Shaping an antibody Fv against a bacterial RelE/ParE family toxin

How does an antibody hold a surface where small nonpolar side chains lie among charged groups and exposed backbone? It must cover the greasy patches while giving partners to the polar atoms it takes out of water. That is the problem posed by this site on a RelE/ParE family toxin from a bacterial type II toxin-antitoxin system.

The target sequence: MWRVVDHPDAAVEYRRLDAREAVAVDNAIAKLALLGPSLPYPHSSAVRSAEKLRELRPRGGRSITRALYRQFGEVFVVGAYGPEAQHDRKGFAKACRDAELRLNQIEE

The starting Fv: VH: QVQLQQSGAELVRPGTSVKISCKASGYSFKFLFMGWVKQRPGHGLEWIGDIFPALNKINYNEKFKGKATLTADTSSSTAYMQLSSLTSEDSAVYFCATQNGFKQYWGQGTTLTVSS VL: DIQMTQSSSSFSVSLGDRTTITCKASEDVSVFLAWFQQKPGNAPRLLISGATTLLTGVPSRFSGSGSGKDYTLSITSLQTEDVATYYCQQFRELPFTFGGGTKLEIK

Predicted starting complex, target first:
């Protein structure tokens, strides 16, 4: 099992999700914990603008929520939760920027 | 198999300080919040605060600001809580607890007795 | 701060009976609600988190339900080992807060 944890600011965002989205995110995190770096599309995808950032896609992408994460050794850290891009392009771009800023504070 | 091992019981005089430790194993210490909880008979459980060791980010319950000081040593995977200016109101069992998502793991507790 | 209220501080229950313990939050806590069992001299033991999710090793006679502000812990067939104090906790917003506890005793 891989460990998946939230950056402090992402933990606040997670706790503000409604119940349906929180459950969907929890199930997606469980898949990441099981498969780690081998978690395939549609459950995970690279973020084009960020070489070390990946997008976790609850319910195979059908959820409106995304978790933006990066691997630190044997641990994955979620840097931000935000909307999926087709639902809210600006919100997704902001989540990616927030995740990069937050995760860059953590030394590998 | 997450384990949190706390330091032993303390008997101290009013007006002094005490430092309680919580040594962690079985998880990625620096990437999870380590929290602290106070329990007194008749007062239930009170969350004191937590620390995220990788960033030294600390959240305090306002009730415990100035009373509790939280620190962490990532090299020893040990979190600390210092309690200052002790009074009889500080006599309690103190727990450390870590949380990942919906799961929580608790230490065994440290009994603090403040007696003149 | 979100206040957590457990309206009953204690009650006596017969072995084998079903019992419920309620917890009311002053604000919506969604699924960020946990239930703990504590026996004298021990740390609290996490039974249920995410309002409804039973932790590994917790007997299936325990269940959690509720949403929004109102949450319930149920024990469907009370055993002697279930004599304890039960606490709810919200972990949606800082400071995290606990209910006052409900002590179960055997008649």
């Amino acid at each position: 099992m891989w460990r998946v944890v939230d950056h402090p600011d992402a933990a606040v965002e997670y706790r503000r999700l409604d119940a349906r989205e929180a459950v969907a995110v929890d199930n997606a995190i469980a898949k990441l914990a099981l498969l780690g770096p081998s978690l395939p599309y549609p459950h995970s995808s690279a973020v084009r603008s960020a070489e070390k950032l990946r997008e976790l896609r609850p319910r195979g992408g059908r959820s409106i929520t995304r978790a933006l994460y990066r691997q630190f050794g044997e641990v994955f850290v979620v840097g931000a939760y935000g909307p999926e891009a087709q639902h809210d392009r600006k919100g997704f771009a902001k989540a990616c920027r927030d995740a990069e800023l937050r995760l860059n504070q953590i030394e590998e | 198999q997450v384990q949190l091992q706390q330091s032993g019981a303390e008997l101290v005089r009013p007006g002094t300080s005490v430092k309680i430790s919580c040594k962690a194993s079985g998880y990625s210490f620096k990437f999870l919040f380590m929290g602290w909880v106070k329990q007194r008979p008749g007062h239930g459980l009170e969350w004191i605060g937590d620390i995220f060791p990788a960033l030294n980010k600390i959240n305090y319950n306002e009730k415990f600001k100035g009373k509790a000081t939280l620190t962490a040593d990532t090299s020893s995977s040990t979190a600390y809580m210092q309690l200052s200016s002790l009074t009889s109101e500080d006599s309690a069992v103190y727990f450390c607890a870590t949380q990942n998502g919906f799961k929580q793991y608790w230490g065994q507790g440290t009994t603090l007795t403040v007696s003149s | 701060d979100i206040q957590m209220t457990q309206s009953s501080s204690s009650f006596s229950v017969s072995l084998g009976d079903r019992t419920t313990i309620t917890c009311k939050a002053s604000e919506d806590v969604s699924v960020f609600l946990a239930w703990f069992q504590q026996k004298p001299g021990n740390a609290p033991r996490l039974l249920i988190s995410g309002a409804t999710t039973l932790l590994t090793g917790v007997p299936s006679r325990f269940s959690g339900s509720g949403s929004g502000k109102d949450y319930t812990l149920s024990i469907t067939s009370l055993q002697t080992e279930d004599v304890a104090t039960y606490y709810c906790q919200q972990f949606r917003e800082l400071p995290f807060t606990f209910g006052g506890g409900t002590k179960l005793e055997i008649k």

H: and L: mark the antibody's heavy and light chains, and residues without a prefix belong to the target. Numbering runs sequentially along each chain, not by an antibody scheme. Each design is made from and compared with the baseline, the best design so far. All structures and binding effects here are computed, and only experiments could confirm them.

1. What does H:S28D/L:V31A do? It is predicted to weaken binding. The aspartate in CDR-H1 rests against V75, which serine only grazes, but the alanine in CDR-L1 gives up most of valine's packing on helical A19. Neighboring L:S30 also loses its hydrogen bond to the A19 backbone. These light-chain losses may outweigh the gain.

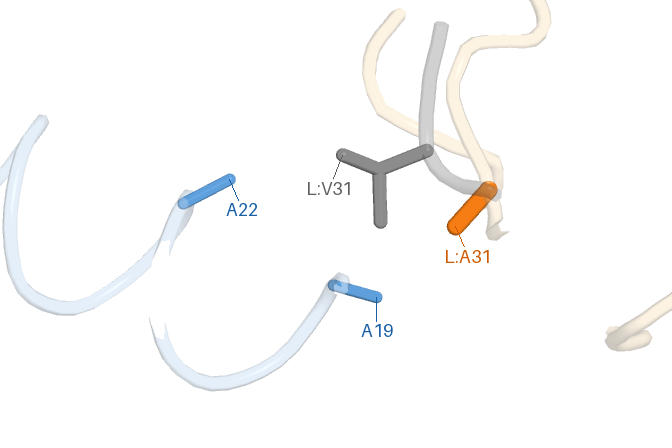
L:V31A beside A19 and A22, with the old side chain gray, the new one orange and target residues blue. Dashes in these pictures mark polar contacts in a single prediction; the discussion ignores those that don't recur across predictions.

2. How does H:L55I/L:S30Y fare? It scores far below the baseline, with no reliable bound structure. In the baseline, H:L55 of CDR-H2 lies against H7, P8 and Q105, and little L:S30 bonds to the A19 backbone. A tyrosine ring might crowd that helix, though the two substitutions are not separated here.

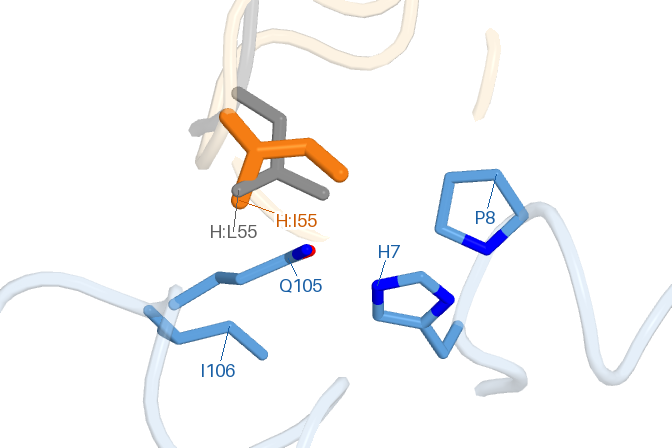
H:L55I with H7, P8, Q105 and I106.

3. What about H:F31S/L:F32D? Predicted binding is greatly reduced, and the complex cannot be placed with confidence. H:F31 ordinarily covers V75, V77 and I106, while L:F32 sits against Y14, R15 and A22. Small polar replacements probably leave both patches poorly covered.

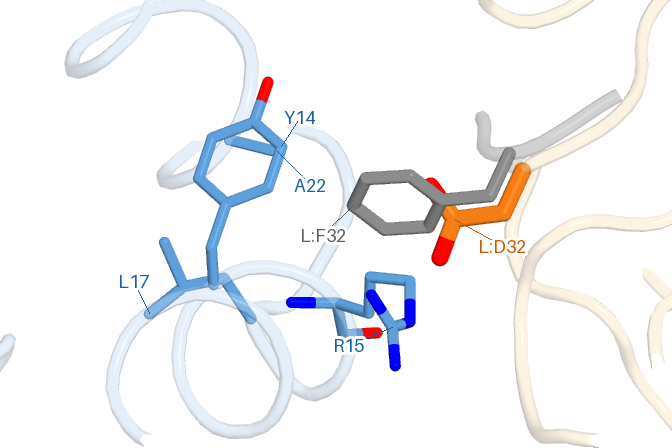
L:F32D laid onto the earlier pose, near Y14, R15, L17 and A22.

4. Does adding a hydroxyl through H:F52Y matter? The design comes out behind in the prediction. Either ring at this CDR-H2 position meets P8, so the contacts do not explain the drop.

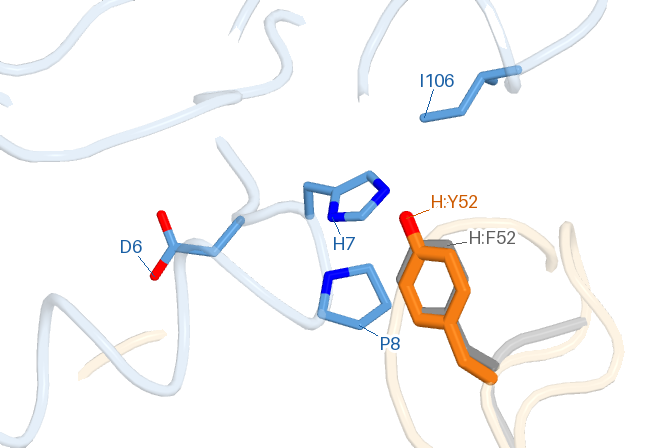
H:F52Y with D6, H7, P8 and I106.

5. What happens with H:F52Y/L:S30D/L:F32L? It is predicted to diminish binding sharply, leaving no dependable pose. Besides the tyrosine, already unfavorable alone, it puts a charge where serine bonds to A19 and removes the ring lying against Y14, R15 and A22. Leucine may cover that helical surface less well, but its share of the loss is unknown.

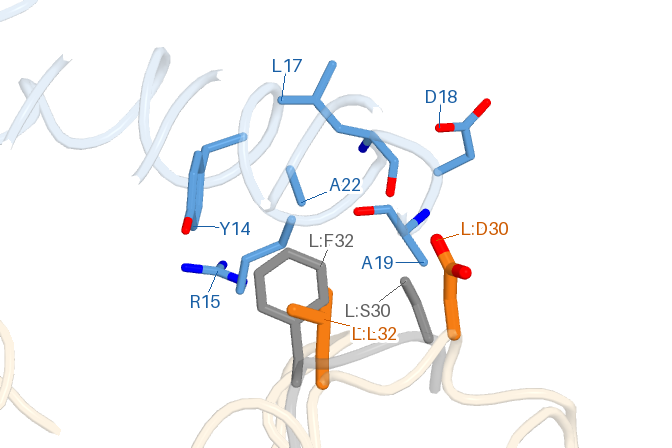
L:F32L and L:S30D laid onto the earlier pose, with Y14, R15, L17, D18, A19 and A22.

6. How does H:L55K compare? It scores far below the baseline, and its binding geometry is uncertain. Leucine offers H7, P8 and Q105 a compact nonpolar surface. Lysine's charged tip is probably costly to draw out of water there.

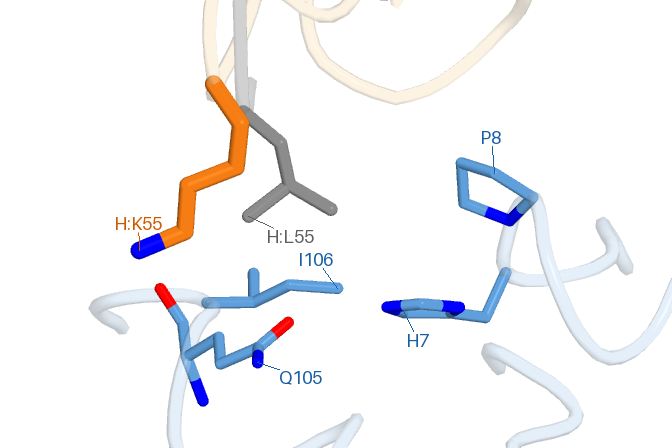
H:L55K laid onto the earlier pose, among H7, P8, Q105 and I106.

7. What does H:F31L bring? Predicted binding is greatly improved, and this becomes the baseline. Leucine in CDR-H1 touches the same V75, V77 and I106 as phenylalanine, so the contacts alone do not account for the gain. A smaller, branched side chain may nest more comfortably among these aliphatic residues than a rigid ring.

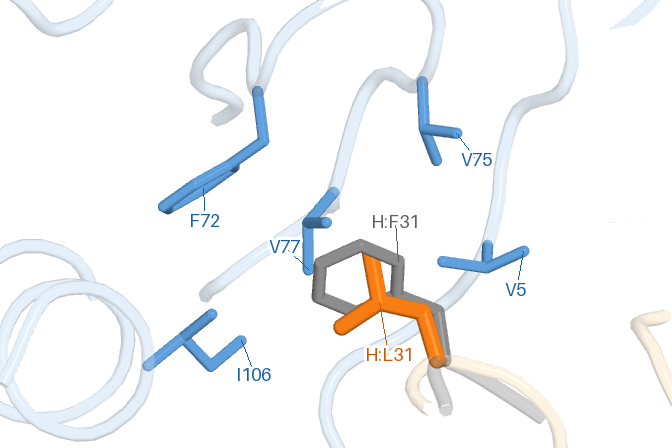
H:F31L with V5, F72, V75, V77 and I106.

8. Where does H:F52Y/L:R92E land? It comes out far behind in the prediction, without a trustworthy complex. L:R92 in CDR-L3 uses its backbone to hydrogen-bond with R15. Glutamate might seem a natural partner for that target arginine, but a backbone bond does not mean the side chains meet. The tyrosine may also contribute to the loss.

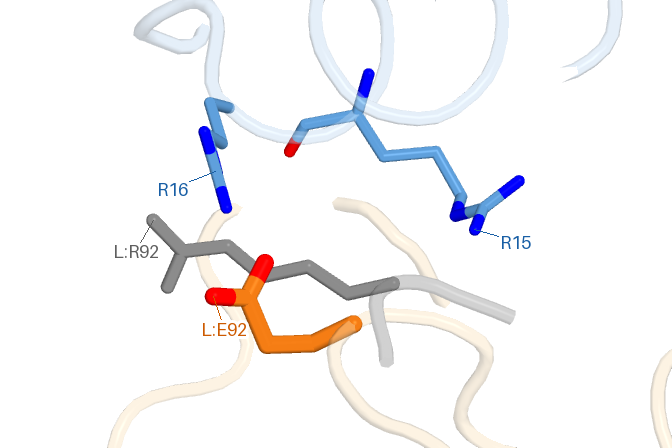
L:R92E laid onto the earlier pose, beside R15 and R16.

9. And L:R92W by itself? It is predicted to weaken binding severely, and no clear pose emerges. Tryptophan could in principle make the same backbone bond to R15, so that contact is an incomplete explanation. Arginine's flexible, charged side chain may help the loop sit properly.

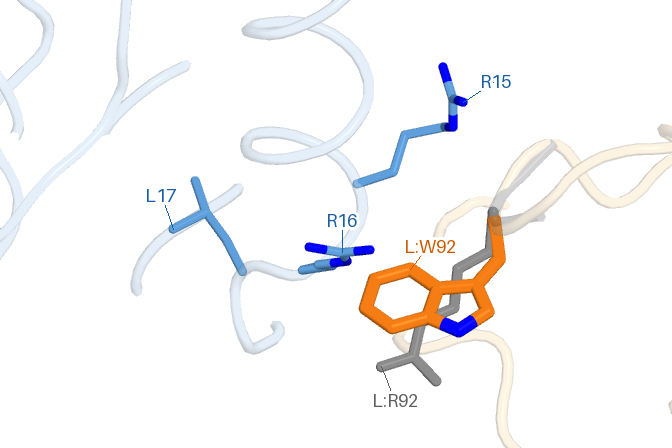
L:R92W laid onto the earlier pose, beside R15, R16 and L17.

10. What do two aspartates, L:R92D/L:F96D, do in CDR-L3? Predicted binding is greatly reduced, with no reliable placement on the target. Both original residues engage R15, one by a backbone bond and the other with its ring. Opposite charge apparently cannot stand in for that arrangement.

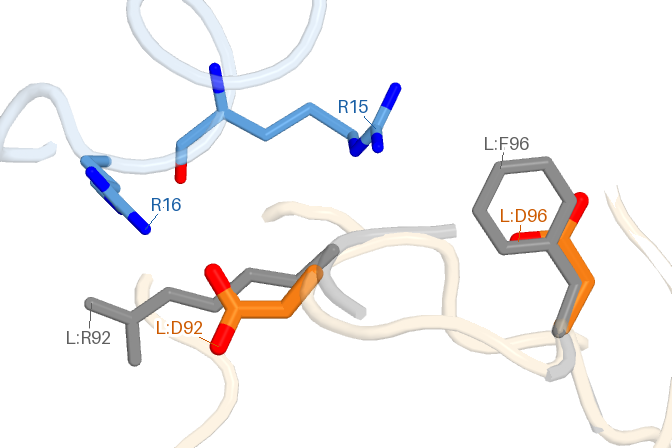
L:R92D/L:F96D laid onto the earlier pose, with R15 and R16.

11. How does H:S28P/H:L55I turn out? It scores above the baseline, and both substitutions are kept. Proline settles against V75, which serine only brushes. Isoleucine preserves the contacts with H7, P8 and Q105, and adjacent H:A54 now reaches I106. Closer nonpolar packing is a plausible cause, although neither substitution can claim it alone.

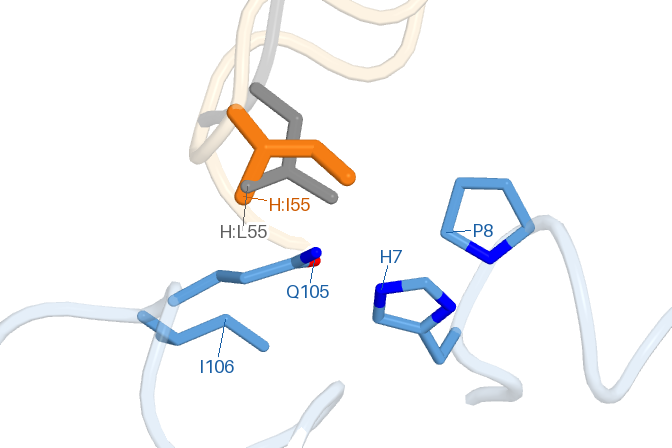
H:L55I among H7, P8, Q105 and I106.

12. What follows from H:G101R in CDR-H3? It is predicted to strengthen binding and joins the baseline. Glycine makes no lasting contact, whereas arginine forms salt bridges with D6 and D26, hydrogen-bonds to Y14 and Y81, and lies along V4, Y14 and I29. Its backbone also pairs with that of V4. A long side chain with a positive tip seems suited to this partly greasy, partly acidic spot. Elsewhere, H:F52 gains I106 and H:F102 gains I29 and A30, while H:L31 loses V77 and I106 and H:N100 loses its bond to V4.

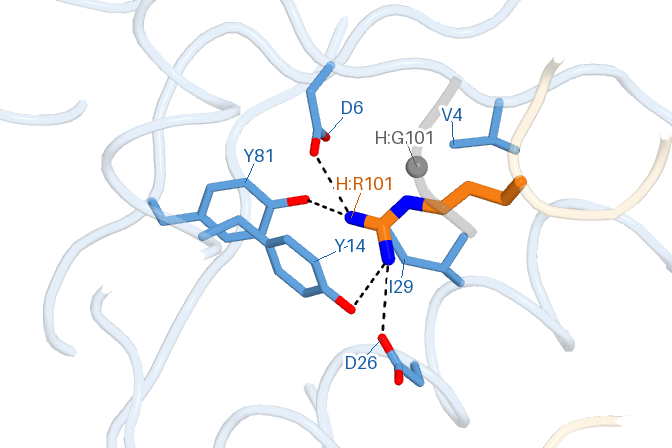
H:G101R with V4, D6, Y14, D26, I29 and Y81, the old binder laid onto the new pose.

13. What is the effect of H:K57L? Predicted binding is reduced. Leucine still touches P8, as lysine does, but nearby H:I55 loses H7 and P8. The substitution may disturb how CDR-H2 sits around the proline.

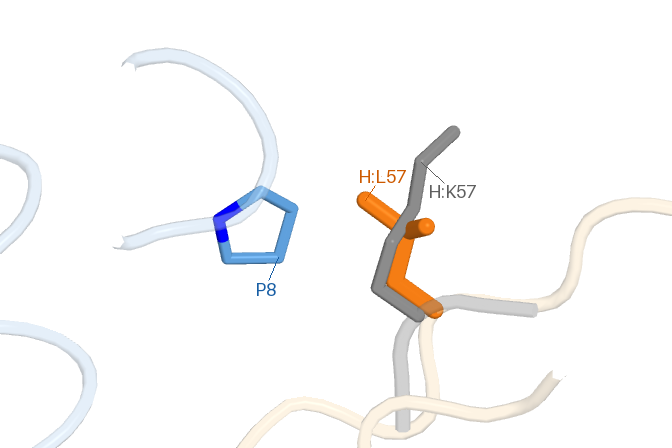
H:K57L beside P8.

14. How does H:K103I/L:S30G/L:F91Y compare? It comes out ahead in the prediction, and all three carry forward. Local contacts do not show why: neither H:K103 nor H:I103 steadily touches the target, glycine drops serine's bond to A19, and L:Y91 only skims R15 where phenylalanine makes a backbone bond. The benefit may be indirect, since H:N100 and H:R101 gain hydrogen bonds to the V4 backbone and H:N100 meets V5. Against that, H:G26 loses its bond to R3, and H:R101 its Y14 bond and D26 salt bridge.

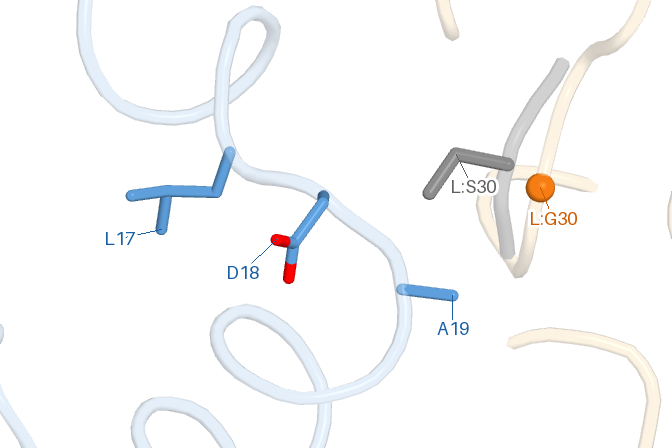
L:S30G near L17, D18 and A19.

15. What comes of H:P28S/H:K30R/H:F33H in CDR-H1? Predicted binding is essentially unchanged, so the baseline stays. Where lysine just grazes I106, arginine lies against E107 and bonds to its backbone. Histidine keeps the ring contact with P8 and adds a bond to the D6 backbone, while H:Y27 reaches R3 and H:L31 regains V77. However, serine loosens the contact with V75 and H:L32 leaves V5, so gains and losses may cancel.

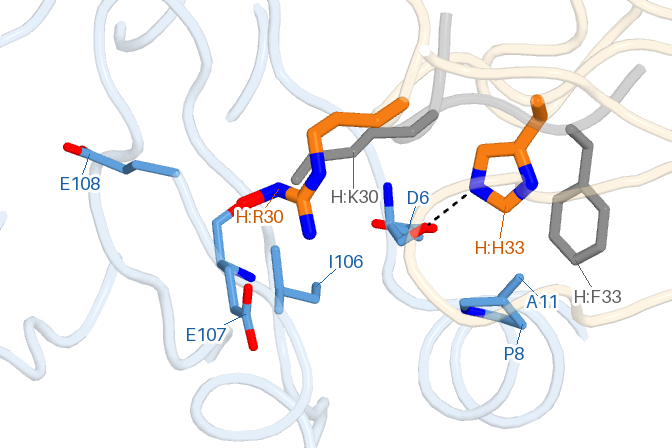
H:F33H and H:K30R with D6, P8, A11, I106, E107 and E108.

16. What about H:I55L/H:R101K/L:E93N? It scores about level with the baseline and is not kept. Leucine adds H7 and I106 to isoleucine's P8 and Q105. Lysine retains the D6 salt bridge and Y14 packing and bonds to Y81, but lacks arginine's V4 bond and I29 contact. L:N93, like the glutamate, hardly reaches R15. A long, positive side chain may be what matters most beside D6.

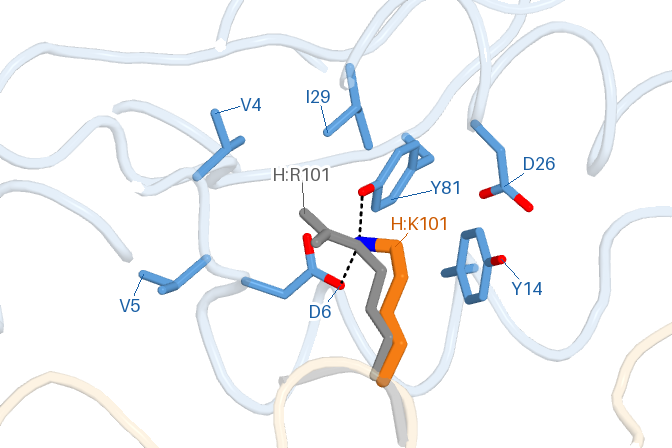
H:R101K with V4, V5, D6, Y14, D26, I29 and Y81.

17. How does H:N100R fare? It is predicted to diminish binding. Arginine keeps asparagine's V4 backbone bond and V5 contact and adds packing against V4. Yet neighboring H:R101 loses its own V4 bond and its packing on D6 and I29, while gaining links to D26 and Y81. Two adjacent arginines may compete for room along this strand.

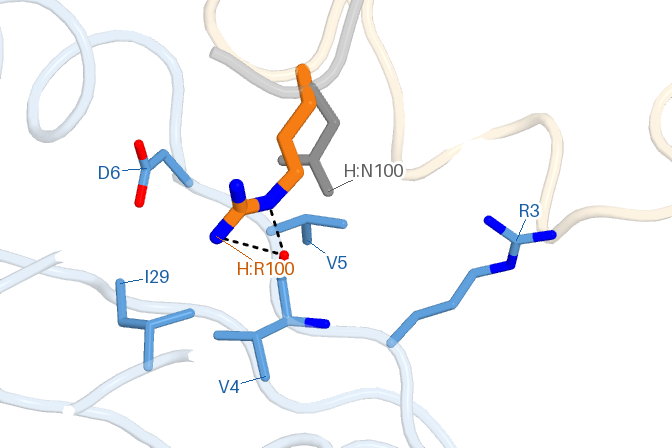
H:N100R with R3, V4, V5, D6 and I29.

18. What does H:P28S do alone? Predicted binding is about the same, and proline stays. Contact with V75 fades, while H:K30 bonds to the E107 backbone and H:L31 picks up V77. Proline therefore seems dispensable in this setting.

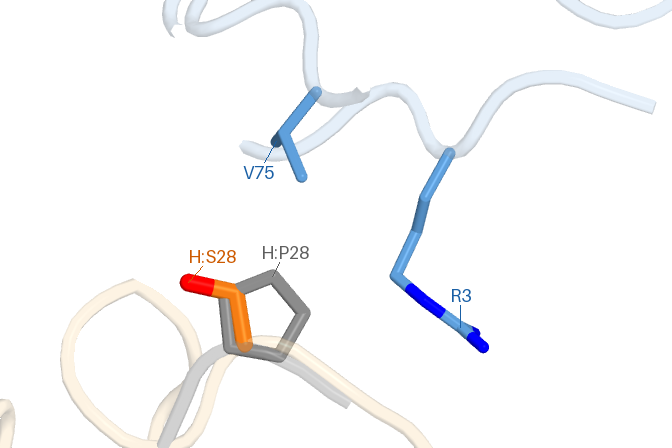
H:P28S beside R3 and V75.

The best design overall is design 14, which carries H:S28P/H:F31L/H:L55I/H:G101R/H:K103I and L:S30G/L:F91Y. It comes out far ahead of the start in the prediction, with a confidently modelled interface.

Its sequence: VH: QVQLQQSGAELVRPGTSVKISCKASGYPFKLLFMGWVKQRPGHGLEWIGDIFPAINKINYNEKFKGKATLTADTSSSTAYMQLSSLTSEDSAVYFCATQNRFIQYWGQGTTLTVSS VL: DIQMTQSSSSFSVSLGDRTTITCKASEDVGVFLAWFQQKPGNAPRLLISGATTLLTGVPSRFSGSGSGKDYTLSITSLQTEDVATYYCQQYRELPFTFGGGTKLEIK

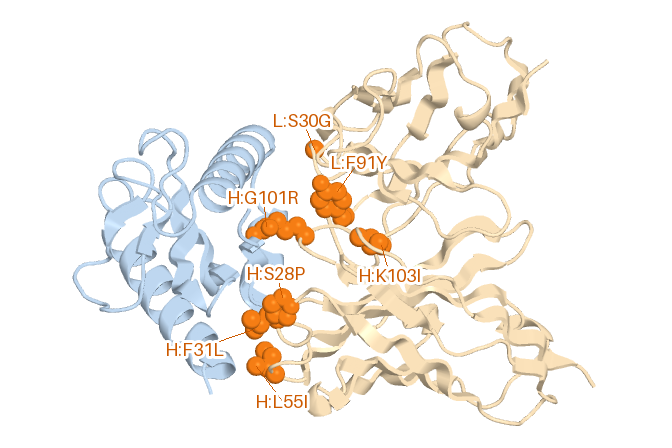
The whole final complex, with the target pale blue, the binder pale orange and side chains that differ from the start as orange spheres.

What, then, does this target want? The predictions favor leucine at H:31 against V75 and a long, positive side chain at H:101 reaching D6 and Y14, the two gains traced to single substitutions. Next door, they prefer asparagine to arginine at H:100, bonding to the V4 backbone. Around P8 they favor phenylalanine at H:52, leucine or isoleucine at H:55 and lysine at H:57, with a ring at H:33 completing the contact. On the light chain, they support keeping L:V31 and L:F32 against the stretch from Y14 to V23, and L:R92 at the R15 backbone, although the first two are changed only alongside other residues.

The predictions argue against lysine at H:55, an added hydroxyl at H:52 and tryptophan at L:92. Every design that adds an acidic residue to the light-chain loops also falls far behind, always in company with other substitutions, so the positive charge of R15 is not reason enough to put one there.